# Refining an antibody Fv against a DUF1579 domain-containing protein

The target is a DUF1579 domain-containing protein from Erythrobacteraceae.

Target sequence: MTCEPLDLTGQWHGTYTYPRNYGPATPFLATIEDQAGSLFGSIIEPDAFHGSQETMEAAIAGHRAGRSVDFTKTYRGQQFGYENPVDYVGQLSSDGLSVSGVWSLIEHNGTFEMFREISLSAQVEDEASEEVHEALEL

Starting Fv, numbered sequentially along each chain: VH: EVQLVESGGGLVQPGGSLRLSCAASGFTFYYQDMHWVRQAPGKGLEWVASIDPEGDDTYYADSVKGRFTISADTSKNTAYLQMNSLRAEDTAVYYCARGPSGPTGDYKGTFEYWGQGTLVTVSS VL: DIQMTQSPSSLSASVGDRVTITCRASQSVDDDLAWYQQKPGKAPKLLIYSADKLLSGVPSRFSGSRSGTDFTLTISSLQPEDFATYYCQQDKSRPYTFGQGTKVEIK

Here is the predicted structure of the unmutated complex.
């Protein structure tokens, strides 16, 4: 067996989308800790739905079993339009560099993808932070 | 910023027709239902009609059902209220309204955004 | 239909006063209750959603509460810009219905 980990620990640059035109494609930065399949972390994304310069922050909690990924995103604070948790279910790629899948609410579903670069994790973190920062300044 | 701008109000005779428009900017209709709410002079607020973002589901107050038709043109970010067989009691300021913009809505009928209103007067 | 009964219909108050407006639903609406402020010639402005949640940008002197089917809007220290008419509205079910309004006037 290889000893190389395929866990989700790290910085992830992602985008979530809505079917049809129910919402804008929204970039996000996720910081995830994976402790033997127990997932914790945070997400930062722009307030794309209001067009403000504010950032929205959310918590991640969930599980990974092998390459199957299941977590809930819960926005921090109280803001009208952000109050419901979102379930994310996805698959980690065999190279460990991407997760893709679906997010779901009671009445809406959409897709997401997120990516990282494992061999340059410190460099990826710097680049991902700058990309989210640029998106938030739009 | 989110803005809603109504137009098409005016003076009309009883039995006449009028079409109101609600132009949206700063978001698209695809994110939330659109609503019409009216206020007769010196009176309170009355919900009139709603339409979902795809235009498939419409809802009306009993007082206007069969006479008013709500519709939407998503390519123009515009909702419409076609008002037929108008009566004196339809005289009101008509507001368009919608719920919050946000990724996780359970948006029943709480109205975060309102237009300025357009006056409809039904009089001989 | 769910009827919303607001009281009082009007009140007079001075700057700095604590003001309380009540709204009773004819049946349960859970927390699906909003409060609006309207000034003459203007559209209503949302203050409170989900019974007790303050909309971003609304001053913290406004608060909402629920006890069963009774809802309360409180202004802890009335300011000159708060003289307006206030409406409650249920969004539990269609038709969405409003209270008759409460006019807050200068004493």
């Amino acid at each position: 067996m290889t000893c190389e980990p395929l866990d989700l620990t790290g910085q992830w640059h992602g985008t979530y989308t809505y079917p049809r035109n129910y919402g804008p494609a929204t970039p996000f930065l996720a910081t995830i800790e994976d402790q033997a399949g127990s997932l914790f972390g945070s997400i930062i994304e722009p307030d794309a739905f209001h067009g403000s310069q504010e950032t929205m922050e959310a918590a991640i909690a969930g599980h990974r079993a092998g390459r199957s990924v299941d977590f809930t995103k819960t926005y921090r604070g109280q803001q009208f339009g952000y109050e419901n948790p979102v379930d994310y279910v996805g698959q980690l790629s065999s190279d460990g560099l991407s997760v893709s899948g679906v997010w779901s609410l009671i009445e809406h579903n959409g897709t997401f993808e997120m990516f990282r670069e494992i061999s340059l994790s410190a460099q990826v973190e710097d680049e991902a932070s700058e990309e989210v920062h640029e998106a938030l300044e739009l | 910023e989110v803005q809603l701008v109504e137009s098409g109000g005016g003076l009309v005779q009883p039995g006449g027709s009028l079409r109101l428009s609600c132009a949206a900017s700063g978001f698209t209709f695809y994110y939330q239902d659109m609503h019409w709410v009216r206020q007769a002079p010196g009176k309170g607020l009355e919900w009139v009609a709603s339409i979902d973002p795809e235009g498939d589901d419409t809802y009306y107050a009993d007082s206007v059902k069969g006479r008013f038709t709500i519709s939407a043109d998503t390519s123009k970010n515009t909702a419409y209220l076609q008002m037929n067989s108008l009566r004196a009691e339809d005289t009101a300021v008509y507001y368009c309204a919608r719920g919050p913009s946000g990724p996780t809505g359970d948006y029943k009928g709480t109205f975060e955004y309102w237009g300025q209103g357009t006056l409809v007067t039904v009089s001989s | 239909d769910i009827q919303m009964t607001q009281s009082p219909s009007s009140l007079s108050a001075s700057v700095g006063d604590r003001v309380t407006i009540t709204c009773r639903a004819s049946q349960s609406v859970d927390d699906d209750l909003a409060w609006y402020q309207q000034k003459p010639g203007k559209a209503p402005k949302l203050l409170i959603y989900s019974a007790d949640k303050l909309l971003s940008g609304v001053p913290s002197r406004f608060s909402g509460s629920r006890s069963g089917t009774d809802f309360t809007l409180t202004i802890s220290s009335l300011q000159p810009e708060d003289f307006a008419t206030y409406y409650c509205q249920q969004d539990k079910s269609r038709p969405y219905t409003f209270g008759q309004g409460t006019k807050v006037e200068i004493k």

All structures and binding effects here are computed predictions, not measurements.

## 1. Heavy G102S/P103Y

With heavy G102S/P103Y, predicted binding is weaker than for the starting design, which remains the running best. There, heavy Pro103 rests against target Phe49, Tyr75 and Tyr82 and hydrogen bonds through its backbone to Tyr18, while heavy Gly102 grazes the same patch. The mutant cannot be placed reliably. Both replacements add bulk and alter backbone flexibility, so either could disturb the fit of CDR-H3.

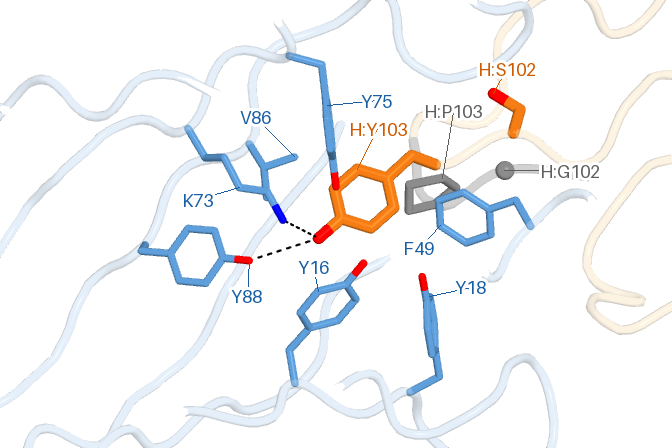
Heavy G102S/P103Y near target Tyr18, Phe49 and Tyr75, with old side chains gray, new ones orange and target residues blue. Here and below, any dashes link polar atoms that lie close in one sampled model; only those that persist from model to model count as bonds in the text.

## 2. Heavy E54T/E112L

Heavy E54T/E112L reduces predicted binding and is dropped. In the running best, heavy Glu54 forms a salt bridge with target Arg20 and lies against Tyr22, while heavy Glu112 touches target Phe80. Threonine cannot make that salt bridge, but the mutant's binding mode is too uncertain to show which replacement matters.

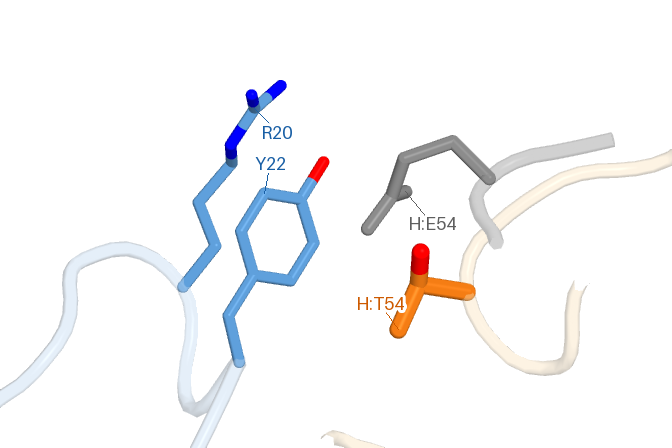
Heavy E54T beside target Arg20 and Tyr22.

## 3. Heavy S101D/P103R

Predicted binding is weaker for heavy S101D/P103R, so the starting design stays. Heavy Ser101 sits against target Phe49 and His50, with a backbone hydrogen bond to the latter, and heavy Pro103 occupies the neighboring aromatic patch. No dependable model of the mutant complex emerges. Charged groups are costly to bury, which may make them poor partners for these rings.

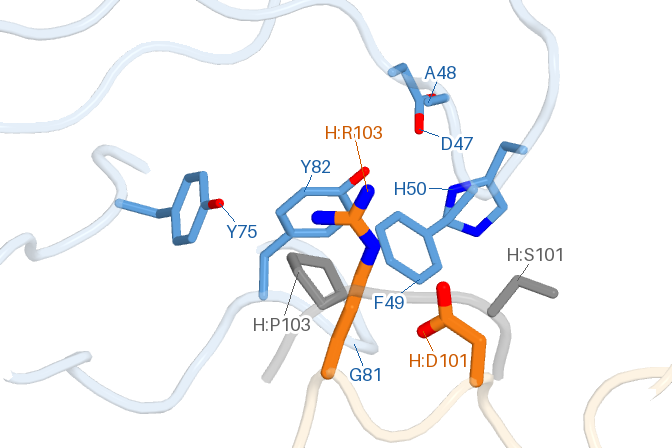
Heavy S101D/P103R, laid onto the earlier design's pose, near target Phe49, His50, Tyr75 and Tyr82.

## 4. Heavy T28S/S101T/G102P/T110V

The heavy T28S/S101T/G102P/T110V mutant has reduced predicted binding and is set aside. Heavy Thr28 has no lasting target contact to lose, whereas heavy Ser101 meets target Phe49 and His50, and heavy Thr110 meets Phe80. Proline at heavy 102 may forbid a backbone shape that glycine allows, though the mutant's position on the target is unresolved and the cause stays open.

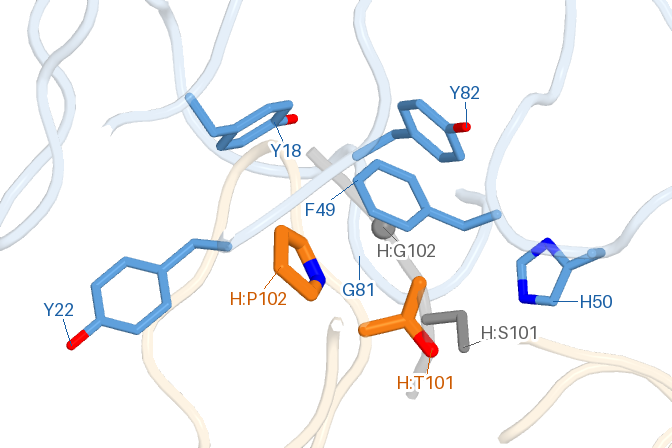
Heavy S101T/G102P near target Tyr18, Phe49, His50 and Tyr82.

## 5. Heavy E54W/G105A

Heavy E54W/G105A improves predicted binding and becomes the running best. In CDR-H2, heavy Trp54 gives up the salt bridge to target Arg20 and instead lies against Tyr22 and His108, with a backbone hydrogen bond to Tyr22. In CDR-H3, where glycine only brushed the target, heavy Ala105 forms a backbone-to-backbone hydrogen bond with target Gly81. Light Tyr49 also gains a hydrogen bond to the backbone of target Gln78.

The salt bridge is evidently dispensable in this combination. A broad ring may suit the site better, and alanine may steady the loop, but their contributions cannot be separated.

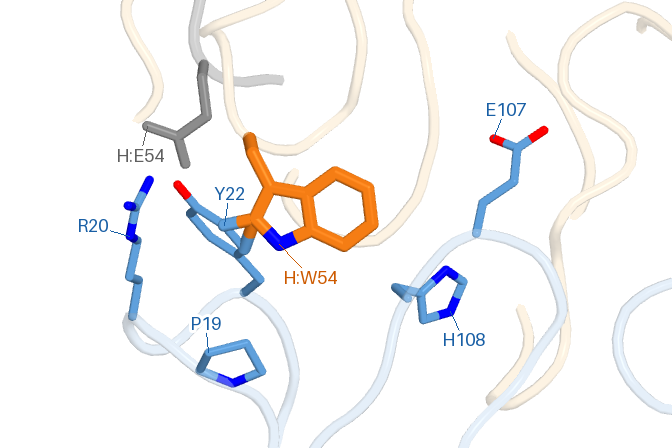
Heavy E54W among target Pro19, Arg20, Tyr22 and His108.

## 6. Heavy F29Y/P53L/S101A/D106K

Predicted binding is stronger with heavy F29Y/P53L/S101A/D106K, and all four replacements are carried forward. Heavy Tyr29 reaches target Pro24, where phenylalanine had no persistent contact. Heavy Ala101 keeps target His50 and restores a contact with Phe49 that the previous mutant lost. Heavy Leu53, like the proline before it, only skims target Tyr22.

Heavy Lys106 rests on target Glu83 and hydrogen bonds to it through its own backbone, where aspartate hardly engaged the target. A positive charge plausibly suits this acidic neighborhood, although Lys106 makes no salt bridge. The gain belongs to the set as a whole, and comes despite heavy Pro103 losing its hydrogen bond to target Tyr18.

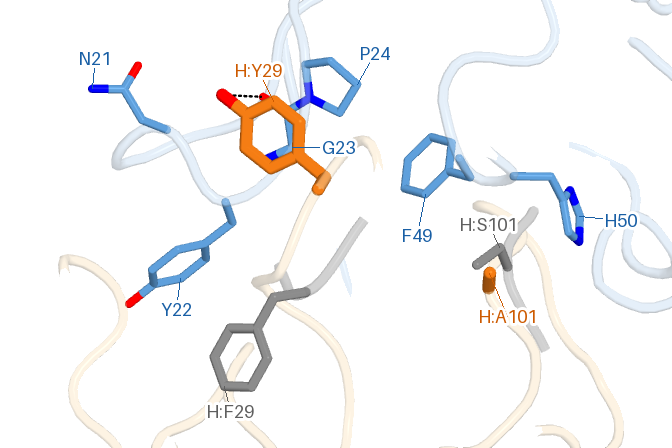
Heavy F29Y/S101A near target Pro24, Phe49 and His50, with the old binder laid onto the new pose.

## 7. Heavy Y29F/T104Y/Y107N/Y113W

Heavy Y29F/T104Y/Y107N/Y113W makes predicted binding much weaker and is discarded. Heavy Tyr104 gains hydrogen bonds to target Tyr16 and Tyr18, but lacks threonine's backbone pairing with Gly81 and its side-chain bonds to the backbone of Glu83 and Asn84. Heavy Phe29 loses target Pro24, heavy Asn107 loses Phe80 and Glu83, and heavy Trp113 loses a faint contact with His50. New hydrogen bonds at one position need not repay losses across the interface.

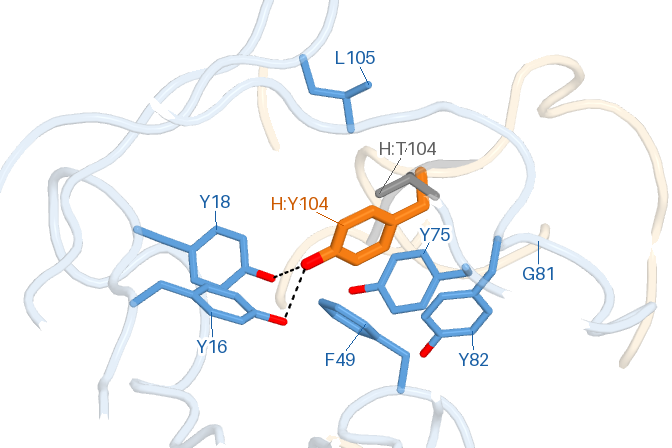
Heavy T104Y among target Tyr16, Tyr18, Tyr75, Tyr82 and Leu105.

## 8. Heavy F27L/Y113F

For heavy F27L/Y113F, predicted binding is improved, making this mutant the running best. The replaced residues' own contacts do not explain it: heavy 27 stays clear of the target, and heavy 113 only grazes target His50, before and after.

Nearby, heavy Thr28 and Tyr30 gain backbone hydrogen bonds to target Asn21, while heavy Tyr31 loses its contact with Tyr22. The replacements may act indirectly, letting CDR-H1 settle differently against this target loop.

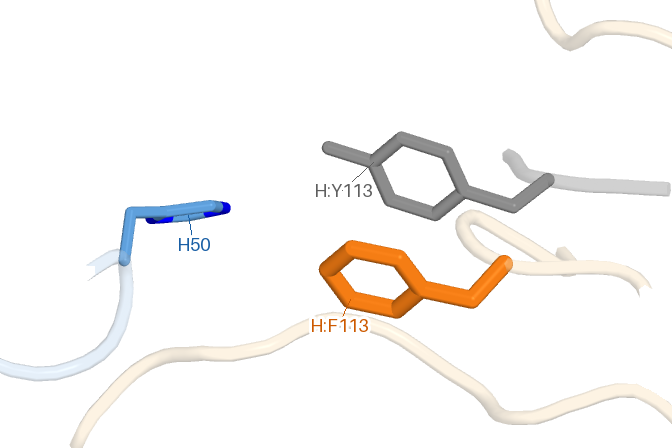
Heavy Y113F beside target His50.

## 9. Heavy Y29N and light L55S

Combining heavy Y29N with light L55S sharply reduces predicted binding, and neither is kept. In the running best, heavy Tyr29 spans target Asn21 through Pro24 and reaches Phe49, hydrogen bonding to its backbone. Asparagine retains only a slight touch on target Asn21, and the neighboring CDR-H1 backbone bonds to that residue disappear. Light Ser55 loses leucine's contact with target Phe80. Both small polar residues seem unable to replace the lost packing surface.

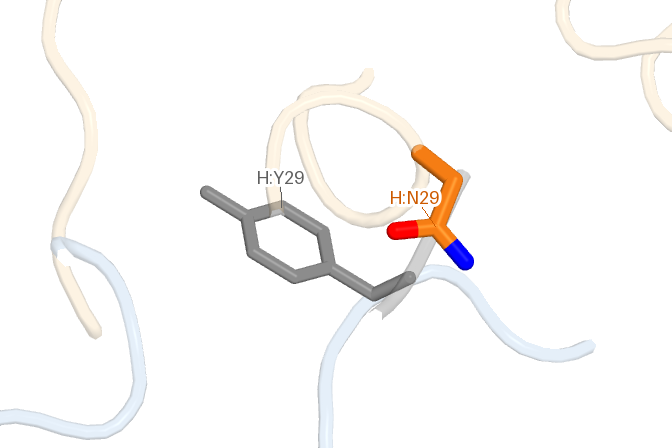
Heavy Y29N, with the old binder laid onto the new pose and no target residue close enough to draw.

## 10. Heavy L53Y/P100A

Predicted binding is far weaker with heavy L53Y/P100A, leaving the running best in place. Heavy 53 still meets target Tyr22 and heavy 100 still meets Phe80, so the direct contacts give little explanation. The losses lie in CDR-H1: heavy Thr28 and Gln32 lose hydrogen bonds to target Asn21 and His108, respectively, and heavy Tyr29 leaves Phe49. Extra bulk at heavy 53, or the loss of proline's rigidity, may shift how the loops sit.

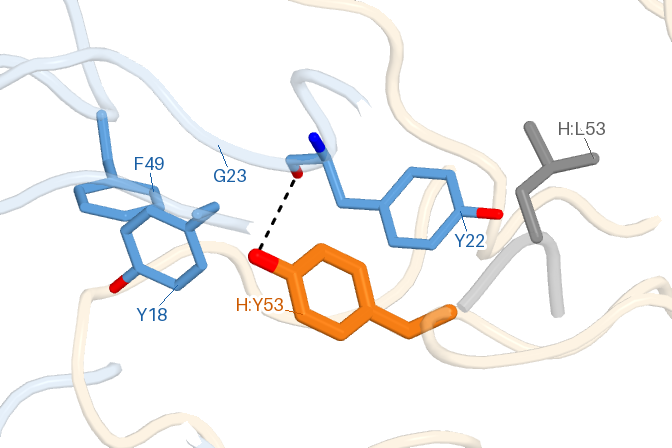
Heavy L53Y near target Tyr18, Tyr22 and Phe49, with the old binder laid onto the new pose.

## 11. Heavy Q32E/P100N/G102S/E112G

Heavy Q32E/P100N/G102S/E112G greatly reduces predicted binding and is not adopted. In the running best, heavy Gln32 hydrogen bonds to target His108 and the backbone of Tyr22. Heavy Glu112 hydrogen bonds to target His50 and, like heavy Pro100, touches Phe80.

Glutamate lacks glutamine's side-chain hydrogen bond donor, glycine removes the side chain at heavy 112, and the other replacements alter the loop's flexibility. Any of these could matter, since the mutant has no trustworthy placement.

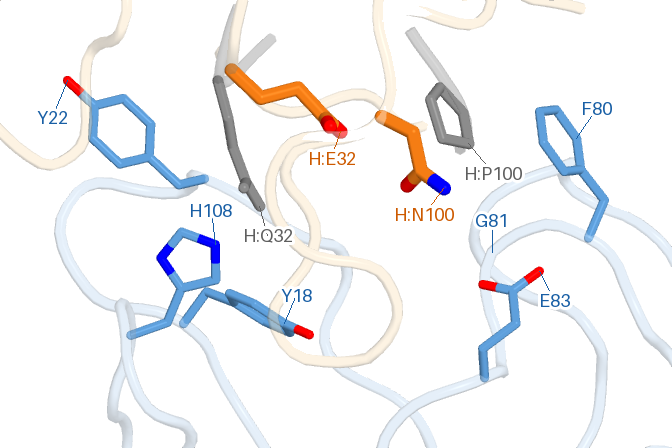
Heavy Q32E/P100N, laid onto the earlier design's pose, near target Tyr22, Phe80 and His108.

## 12. Heavy P103F/E112Q

The heavy P103F/E112Q mutant shows much weaker predicted binding and is dropped, with its binding mode uncertain. Heavy Pro103 in the running best again bonds to target Tyr18 and nestles against Phe49, Tyr75 and Tyr82. Phenylalanine may be too large there, while glutamine removes heavy Glu112's charge beside target His50. Tyrosine, arginine and phenylalanine at heavy 103 all accompany losses, suggesting a preference for proline, though none is tried alone.

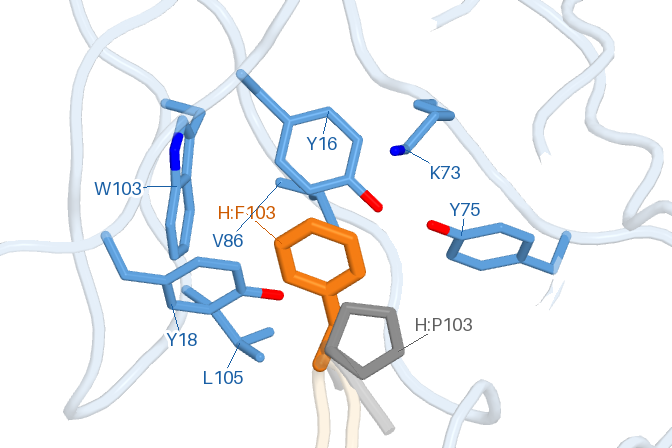
Heavy P103F among target Tyr16, Tyr18, Tyr75 and Leu105.

## 13. Heavy Y107H and light L55P

With heavy Y107H and light L55P, predicted binding is greatly reduced, so the running best holds. Heavy Tyr107 lies against target Phe80 and Glu83, and light Leu55 also covers Phe80. Neither replacement keeps a stable target contact, and CDR-H1 loses backbone bonds to target Asn21. As in mutants 7 and 9, uncovering target Phe80 accompanies a large predicted loss.

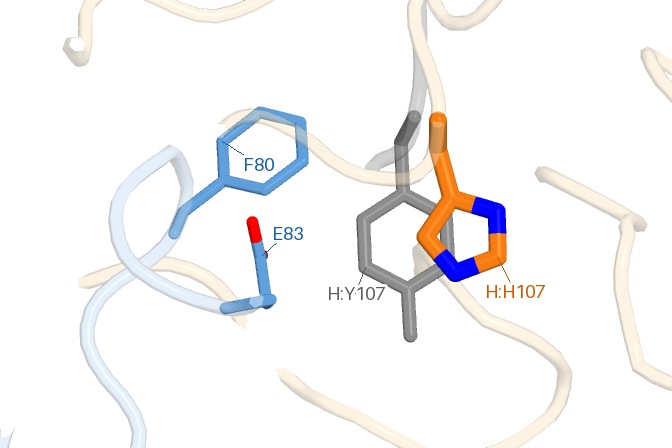
Heavy Y107H beside target Phe80 and Glu83.

## 14. Heavy W54N and light Y49A

Heavy W54N with light Y49A gives far weaker predicted binding and is not retained. Heavy Trp54 covers target Tyr18, Pro19, Tyr22 and His108, whereas asparagine merely brushes Arg20 and Tyr22. Light Ala49 still touches target Phe80 but cannot make tyrosine's hydrogen bonds to the backbone of Gln78 and Phe80. The result fits a preference for a large ring at heavy 54, though the light replacement may share the cost.

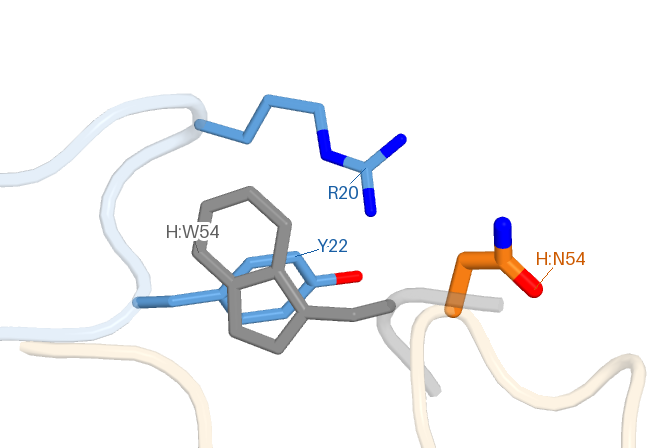
Heavy W54N near target Arg20 and Tyr22, with the old binder laid onto the new pose.

## The final design and what the target favors

The best design overall is mutant 8, carrying heavy F27L/F29Y/P53L/E54W/S101A/G105A/D106K/Y113F and the original light chain. Its predicted binding is much stronger than the starting design's, with moderate confidence in the modelled interface.

Final Fv: VH: EVQLVESGGGLVQPGGSLRLSCAASGLTYYYQDMHWVRQAPGKGLEWVASIDLWGDDTYYADSVKGRFTISADTSKNTAYLQMNSLRAEDTAVYYCARGPAGPTAKYKGTFEFWGQGTLVTVSS VL: DIQMTQSPSSLSASVGDRVTITCRASQSVDDDLAWYQQKPGKAPKLLIYSADKLLSGVPSRFSGSRSGTDFTLTISSLQPEDFATYYCQQDKSRPYTFGQGTKVEIK

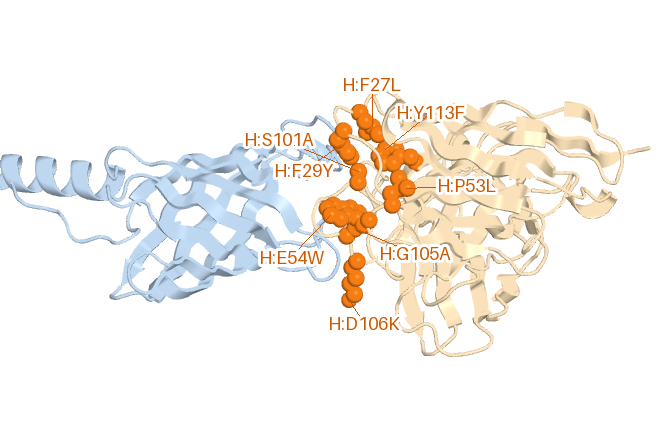
The whole final complex, with the target pale blue, the binder pale orange and side chains that differ from the start as orange spheres.

Since replacements always come in groups, preferences at single positions are inferences. Along the target loop from Tyr18 to Pro24, the predictions favor large aromatics at heavy 29 and 54, a hydrogen bond donor such as glutamine at heavy 32, and a CDR-H1 backbone positioned to bond with target Asn21.

In CDR-H3, they favor compact residues: Ala101, Gly102 and Pro103 against the target's aromatic patch around Phe49 and Tyr82, then Thr104, Ala105 and Lys106 hydrogen bonding along target Gly81 to Asn84. Target Phe80 is best kept enclosed by heavy Pro100, Tyr107, Thr110 and Glu112 and light Leu46, Tyr49 and Leu55, with heavy Glu112 also bonding to target His50.

The predictions argue against bulky or charged replacements at heavy 101 to 104, small polar residues at heavy 29 and 54, and trimming the side chains that surround target Phe80.